This site on signal peptidase I from Actinomycetota poses a mixed chemical problem: a binder must cover a greasy helix, satisfy the backbone of exposed strands, and accommodate charged side chains among the nonpolar ones. All structures and binding outcomes here are computed predictions, and none has been measured.

Target: MRSSMGQPPSRDPQPRNESYPRGRRTPSAWIGLTSLLAVAGWTFLRHRPSRVAIEGPSMAPTLFPGDWVIVVAQRTYRRGAVVVVEHPGRPAYEIIKRLIGVPGDRVGERLLGPDEFWVEGEGPASTDSRHFGPVTRAELKARAIFVYRPRERRGVIR

Starting minibinder, 67 residues: ESFPRRVFRKFLDFMFGPPVGADDDGDPPPDRADRVRRSRLPPLTPAEAALFLFFFFLYLFFPDFFQ

Co-folded model of the target and the binder:
Amino acid sequence: MRSSMGQPPSRDPQPRNESYPRGRRTPSAWIGLTSLLAVAGWTFLRHRPSRVAIEGPSMAPTLFPGDWVIVVAQRTYRRGAVVVVEHPGRPAYEIIKRLIGVPGDRVGERLLGPDEFWVEGEGPASTDSRHFGPVTRAELKARAIFVYRPRERRGVIR
Amino acid sequence: ESFPRRVFRKFLDFMFGPPVGADDDGDPPPDRADRVRRSRLPPLTPAEAALFLFFFFLYLFFPDFFQ
């Protein structure tokens, strides 16, 4: 009475990891795309992105009222970048200006010392470093990188 | 709420939510022409950020999907 095969081989024939068809490789293009998107997402997060709606004309013609802009934090801000700056005389009051000078630059007759950054608006009636002097690195909060609205103004900020 | 839908809602709130200055109903500062207010991105995991960026590029190339 031994026909039961009481110990059949395991119901799943121990192909364990040896028959790993599920381990099929994702095509190289898809792995590359997925990895690129993951790196882009992580890099985006590290730059602490924010959105700003431009309300004043002080950066015209680079930025006009009604522009919606993405800004990101950076470790180092280069001369010529459009930056969000905390006003040195008004805590928690942020303005947007162009970074004209960094430490070591000469702006007009002033040689900028360590931790002195010079910012100026491009439009009419800008209140900037010509009025309140240079700002510190701690007051530089973000760089404006991209206008995403309105559509006709969409593009990288120069 | 499913993962893609949650990220999509975060994307819409970030990109198209009211401007921060529109919610500021205190006395206007004397020189408002220069002021900006930042709407910060909510915390995102790397996977959420990747999908968020996908929606951002979708908006750039296919804005009609967002309205």
């Amino acid at each position: 009475m031994r026909s039961s095969m009481g110990q059949p081989p395991s119901r799943d024939p121990q192909p364990r990891n040896e028959s790993y068809p599920r381990g099929r490789r994702t095509p190289s293009a898809w792995i590359g795309l997925t990895s690129l998107l993951a790196v882009a997402g992580w890099t985006f997060l590290r730059h602490r992105p924010s959105r700003v709606a431009i309300e004043g004309p002080s950066m015209a013609p680079t930025l006009f009222p009604g522009d919606w802009v993405i800004v990101v934090a950076q470790r180092t801000y280069r001369r010529g970048a459009v930056v969000v700056v905390e006003h040195p005389g008004r805590p928690a009051y942020e303005i947007i200006k162009r970074l004209i000078g960094v430490p070591g630059d000469r702006v007009g007759e002033r040689l900028l010392g360590p931790d002195e950054f010079w910012v100026e608006g491009e439009g009419p009636a800008s209140t900037d470093s010509r009025h309140f002097g240079p700002v510190t690195r701690a007051e530089l909060k973000a760089r404006a990188i991209f206008v995403y609205r309105p559509r006709e103004r969409r593009g990288v900020i120069r | 709420e499913s993962f893609p839908r949650r990220v999509f809602r975060k994307f819409l709130d970030f990109m198209f939510g009211p401007p921060v200055g529109a919610d500021d109903d205190g006395d206007p500062p004397p020189d408002r022409a220069d002021r900006v207010r930042r709407s910060r991105l909510p915390p995102l995991t790397p996977a959420e950020a990747a999908l968020f960026l996908f929606f951002f590029f979708l908006y750039l190339f296919f804005p009609d999907f967002f309205q």

Each mutant is compared with its parent, the best design so far.

Binder Ala47 has no steady contact, and Ala50 grazes target Leu37 and Gly41. Do A47V and A50G, in the binder's second helix, affect binding?

Result: They seem to: predicted binding improves, and both are kept. Val47 packs against target Leu37 and Ala38, while Gly50 remains peripheral. Better nonpolar coverage of the target helix may explain the gain.

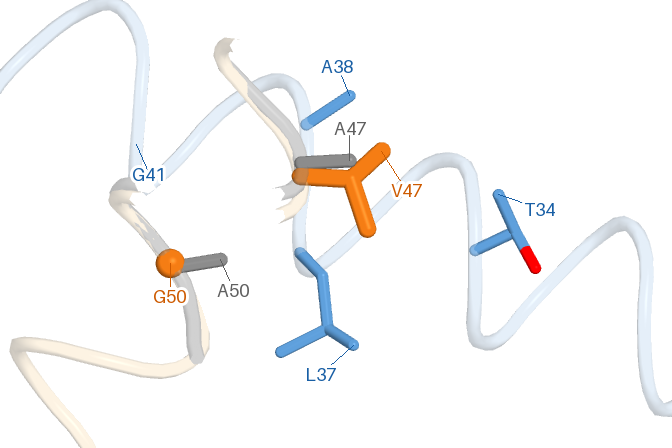
A47V and A50G near target Leu37, Ala38 and Gly41, with old side chains gray, new ones orange and target residues blue. The close-ups each come from a single predicted structure, whose polar contacts are dashed; the text counts only contacts that most of the models share.

Binder Gly50 skims that target helix, while Tyr59 packs and hydrogen-bonds with target Tyr148 and Arg154. Would you estimate that G50Q with Y59P improves, impairs or maintains binding?

Result: It likely impairs binding severely. No reliable pose emerges. Proline removes the tyrosine's ring and hydroxyl and may distort the binder's helix.

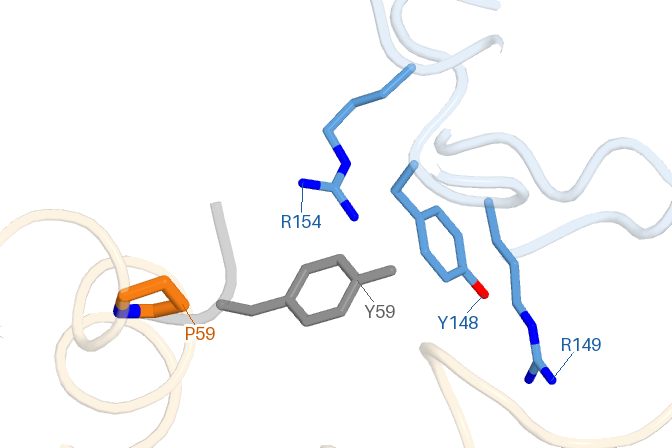
Y59P, overlaid on the parent's pose, near target Tyr148 and Arg154.

Binder Pro46 rests on target Ala38 and Trp42, and Pro63 brushes target Arg151 and Arg154. Is binding worse or better with P46M and P63W?

Result: Worse, as modelled. Met46 keeps the same partners and Trp63 lies against both arginines, but binder Pro18 and Tyr59 lose hydrogen bonds. The added bulk may disturb those contacts.

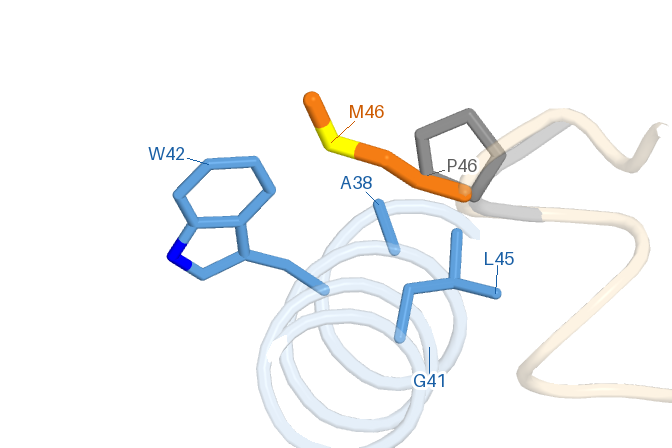
P46M beside target Ala38 and Trp42.

Binder Gly50 sits lightly by target Leu37, and Tyr59 bridges target Tyr148 and Arg154. Does G50Y with Y59H improve binding, or is it a liability?

Result: It's a predicted liability. Tyr50 packs against target Leu37, but His59 hardly reaches the old tyrosine's partners, and binder residues 46, 47 and 49 lose some packing. Crowding at 50 or shortening at 59 could be responsible.

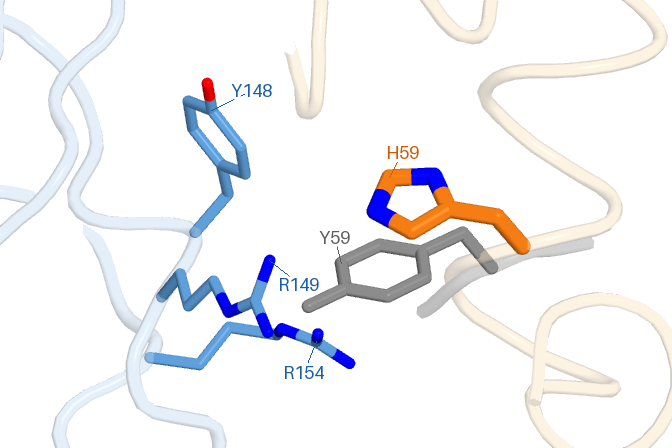
Y59H beside target Tyr148 and Arg154.

Binder Pro46 meets target Ala38 and Trp42, while Pro63 skirts target Arg151 and Arg154. What is your verdict on P46Y with P63T: a help, a hindrance or neither?

Result: A major hindrance in the prediction, which cannot place the binder confidently. Both mutants replacing these prolines fare poorly, so the rigidity of one or both may matter.

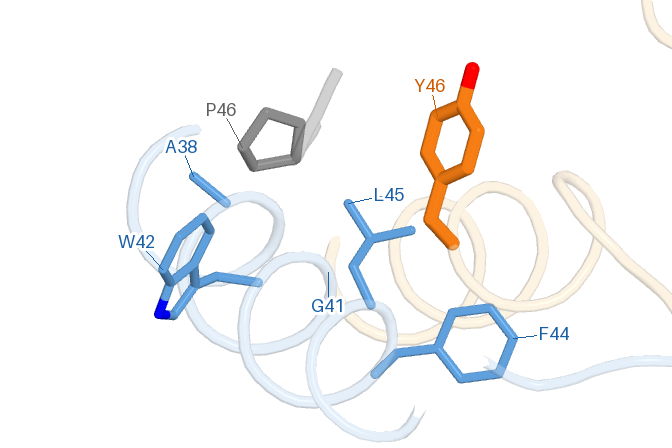
P46Y, overlaid on the parent's pose, near target Ala38 and Trp42.

In the binder's long loop, Ser39 hydrogen-bonds to target Arg51 through backbone and side chain, and Leu44 grazes target Leu45. Do S39W and L44Y affect binding?

Result: They seem to: predicted binding weakens sharply. Trp39 keeps only the backbone bond and spreads onto target Val52 and Ala53, while Tyr44 stays marginal. Binder Pro18 loses a hydrogen bond, yet Arg37 gains a salt bridge to target Glu55. These contacts don't explain so large a drop.

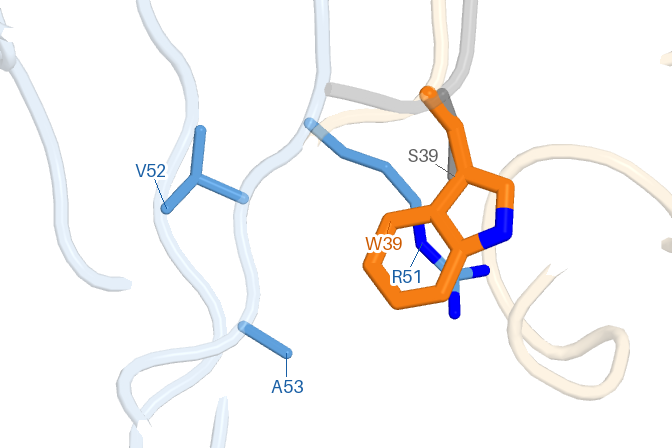
S39W beside target Arg51, Val52 and Ala53.

Binder Pro19, in the loop, has no steady partner, whereas Tyr59 holds target Tyr148 and Arg154. Do you expect P19L with Y59H to improve, impair or maintain binding?

Result: It likely impairs binding greatly, leaving no dependable pose. A looser loop may compound the loss of the tyrosine's contacts.

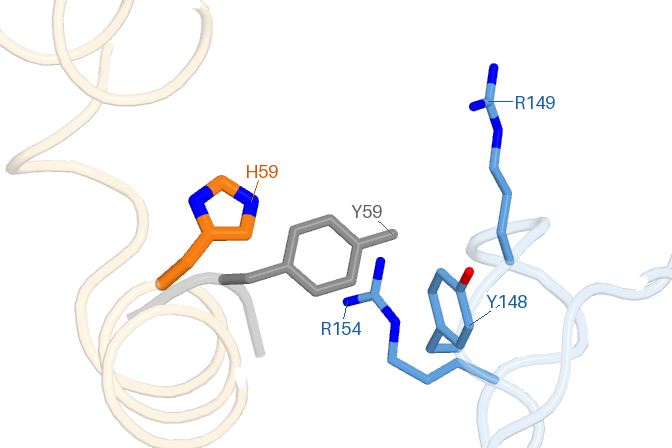
Y59H, overlaid on the parent's pose, near target Tyr148 and Arg154.

Phe14, in the binder's first helix, lies against target Ser50 and Arg51. Binder Val36 nestles among target Val52, Ile95 and Ile96, pairing backbones with Glu94. Is binding worse or better with F14S and V36I?

Result: Worse, by prediction, and the pose shifts. Ile36 reaches further nonpolar residues but loses its backbone pairing. Ser14 scarcely touches the target, and binder Met15 and Phe16 lose contacts, suggesting a less anchored first helix.

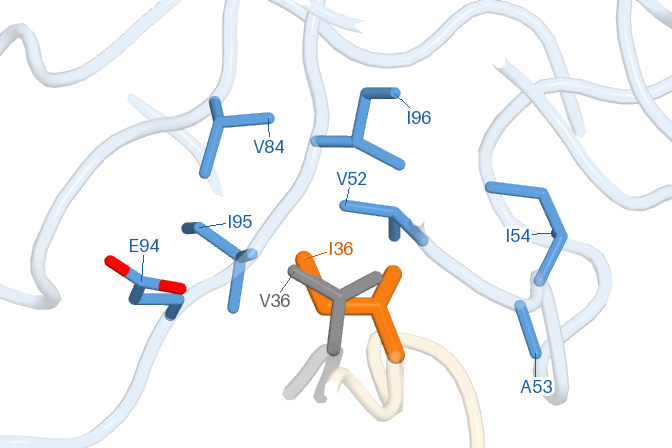
V36I among target Val52, Glu94, Ile95 and Ile96.

Binder loop residues Gly17 and Ser39 both hydrogen-bond to target Arg51. Does G17T with S39E improve binding, or is it a liability?

Result: It improves predicted binding, and this mutant becomes the parent. Both positions keep their backbone bonds, and Glu39 adds a salt bridge to target Arg51. Charge pairing is a plausible reason, though Thr17 may contribute.

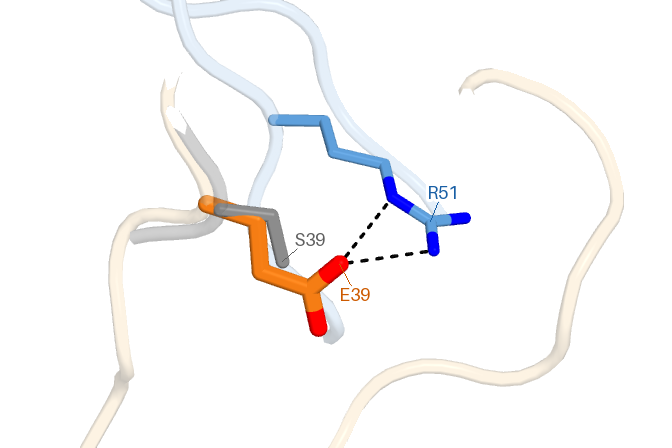
S39E beside target Arg51.

Binder Thr17 bonds through its backbone to target Arg51, and Leu60 leans on target Phe146. Are T17G and L60F together a help, a hindrance or neither?

Result: A large predicted hindrance, with no trustworthy pose. Earlier parents tolerate Gly17, so suspicion falls on the bulkier Phe60, although it is not tested alone.

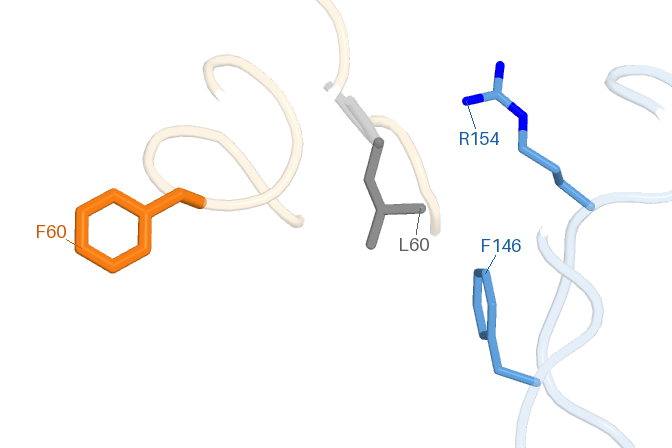
L60F, overlaid on the parent's pose, near target Phe146 and Arg154.

In the binder's loop, Asp34 hydrogen-bonds to target Ser58 and pairs with target Lys97, while Arg40 brushes target Pro49 and Ser50. Do D34E and R40L affect binding?

Result: They don't appear to in the prediction, and the parent stays. Glu34 trades target Ser58 for Thr127 but keeps the salt bridge, which may be what counts. Leu40 remains peripheral.

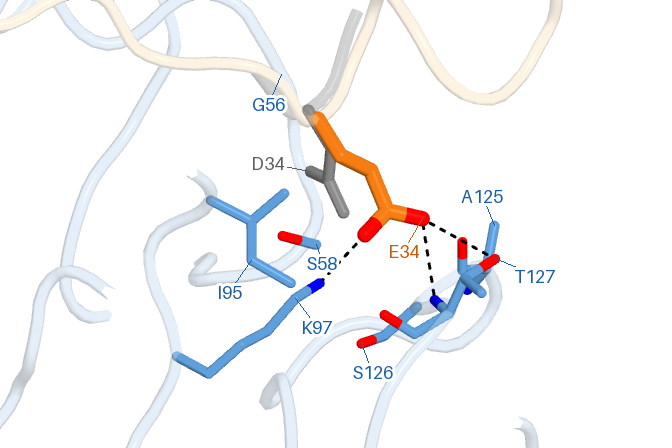
D34E near target Ser58, Lys97 and Thr127.

Binder Thr17 contacts target Arg51, and Ala49 fits against target Gly41 and Leu45. Would you estimate that T17Q with A49F improves, impairs or maintains binding?

Result: It likely impairs binding badly, and the pose is unresolved. A phenyl ring may not fit where the helices approach closely, though Gln17 could share the blame.

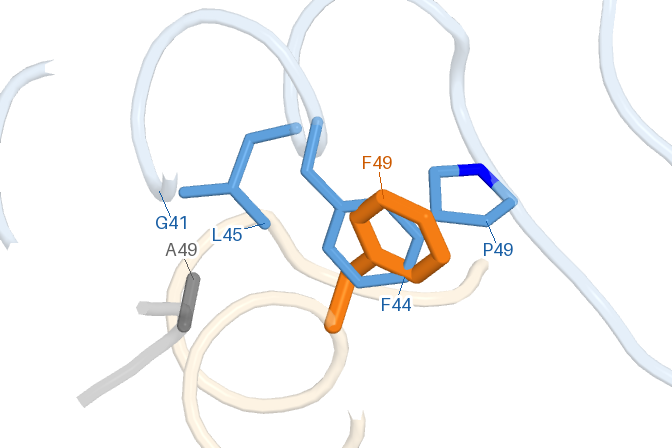
A49F, overlaid on the parent's pose, near target Gly41 and Leu45.

Binder Glu39 pairs with target Arg51, and Leu51 touches target Leu37. Is binding worse or better with E39R and L51K?

Result: Far worse, as computed. The binder shifts, bringing its Phe3 onto the target helix. Arg39 has no steady contact, and Lys51 sits near target Arg151 and Arg154. Repulsion between positive charges probably contributes.

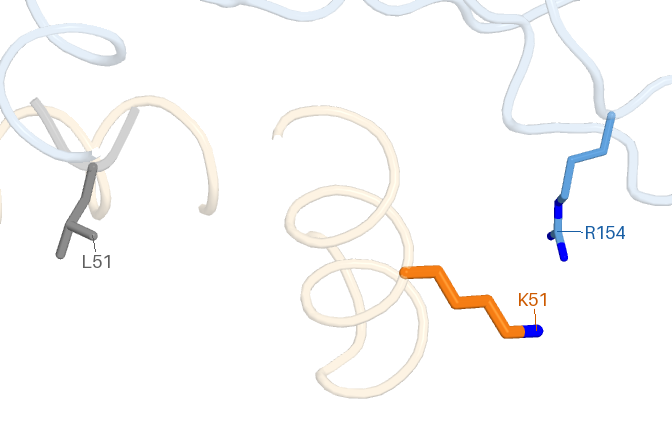
L51K near target Arg154, with the parent overlaid on the mutant's pose.

Binder Met15 packs against target Ile70 and Tyr148, and Val47 against target Leu37 and Ala38. Does M15V with V47E improve binding, or is it a liability?

Result: Neither; it is predicted to be neutral and is not kept. Val15 makes a backbone bond to target Arg149 instead, and Glu47 still touches target Ala38. Neither old side chain seems indispensable, though opposing effects could cancel.

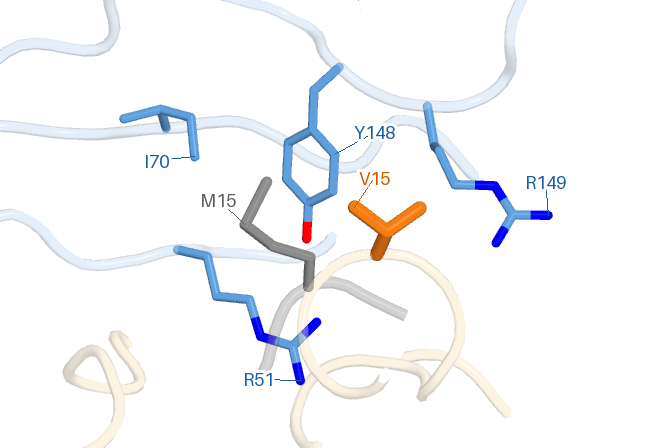
M15V near target Ile70, Tyr148 and Arg149.

Binder Met15 also makes backbone bonds to target Arg51 and Tyr148, and Phe16 rests on target Arg149. What is your verdict on M15I with F16H: a help, a hindrance or neither?

Result: A predicted help, and both mutations carry forward. Ile15 bonds through its backbone to target Arg149, while His16 makes only glancing contact. Binder Phe14 takes over target Ile70 and Tyr148, so the gain may come from better seating of its ring.

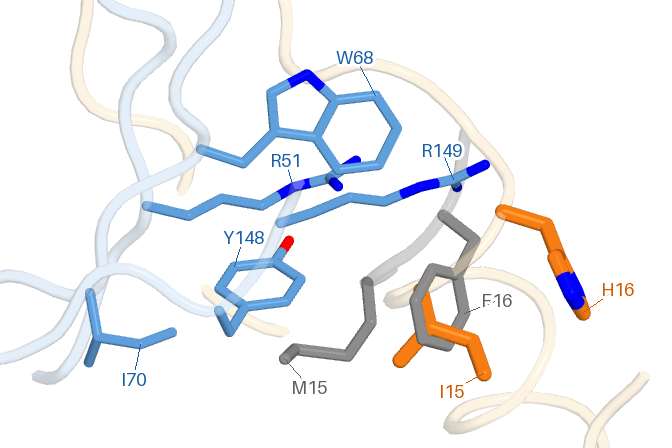
M15I and F16H near target Trp68, Ile70, Tyr148 and Arg149.

In the binder's loop, Arg40 skims target Pro49 and Ser50, and Pro43 has no steady partner. Do R40P and P43D affect binding?

Result: Apparently not: predicted binding is about the same, and the parent stays. Pro40 is just as marginal and Asp43 finds no partner, which probably explains the tolerance.

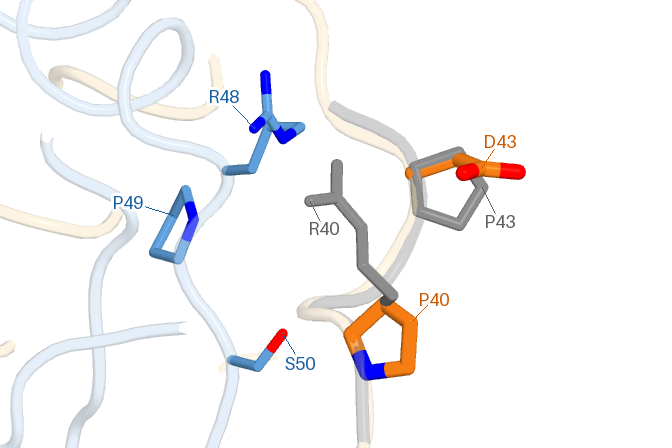
R40P and P43D near target Arg48, Pro49 and Ser50.

Binder Pro19 now lies against target Arg51, Val52, Ala53 and Trp68, while Glu39 pairs with that arginine. Do you expect P19T with E39R to improve, impair or maintain binding?

Result: It likely impairs binding. Neither new residue holds a steady contact, and binder Phe3 again moves onto the target helix. Both E39R mutants shift this way, which implicates the charge reversal.

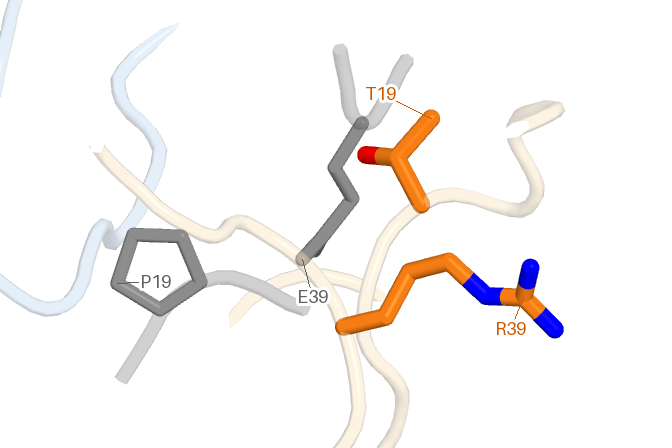
P19T and E39R, with the parent overlaid on the mutant's pose and no target residue near enough to draw.

Binder Asp31 makes a backbone bond to target Tyr93, and Ala49 sits against target Gly41 and Leu45. Is binding worse or better with D31E and A49H?

Result: Worse, as modelled. Glu31 exchanges that bond for a salt bridge to target Arg90, and His49 keeps the alanine's partners. The lost bond or crowding at 49 may be the cost.

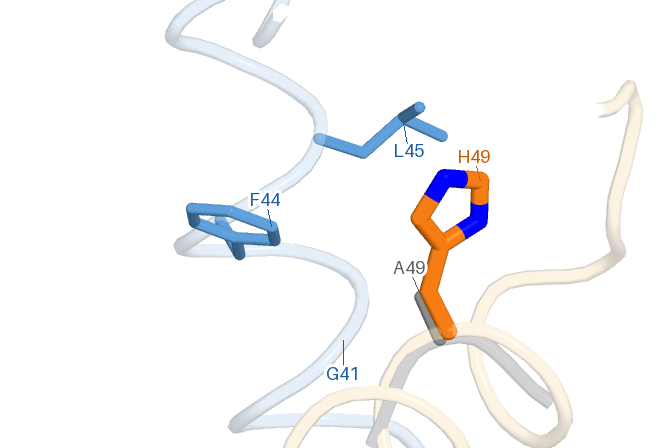
A49H beside target Gly41, Phe44 and Leu45.

The best design carries M15I, F16H, G17T, S39E, A47V and A50G. It is predicted to bind far better than the start, with a confidently modelled interface.

Final sequence: ESFPRRVFRKFLDFIHTPPVGADDDGDPPPDRADRVRRERLPPLTPVEAGLFLFFFFLYLFFPDFFQ

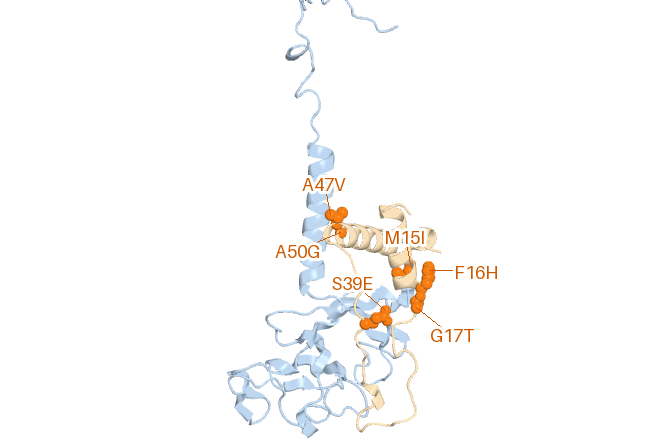
The final complex, with the target pale blue, the binder pale orange and side chains changed from the start as orange spheres.

Because the mutations come in pairs, preferences at single positions are inferences. The predictions favor a binder loop that pairs its backbone with the target's strands and matches their charges. That means an acid at 39 for target Arg51, an acid at 34 for target Lys97, arginine at 38 for target Glu94, and valine at 36 in the nonpolar patch around target Val52 and Ile96.

Around that loop, they favor nonpolar packing: binder Phe14 on target Ile70 and Tyr148, Pro19 on target Trp68, and Phe56 and Leu60 on target Phe146, with Tyr59 hydrogen-bonding to target Arg154. Against the target helix they favor compact binder residues such as Pro46, Val47, Ala49 and Gly50. Binder positions 40 and 43 appear permissive. The predictions argue against a positive charge at 39, bulky replacements at 39, 49, 50 or 60, losing Phe14 or Tyr59, and replacing Pro46 and Pro63 together.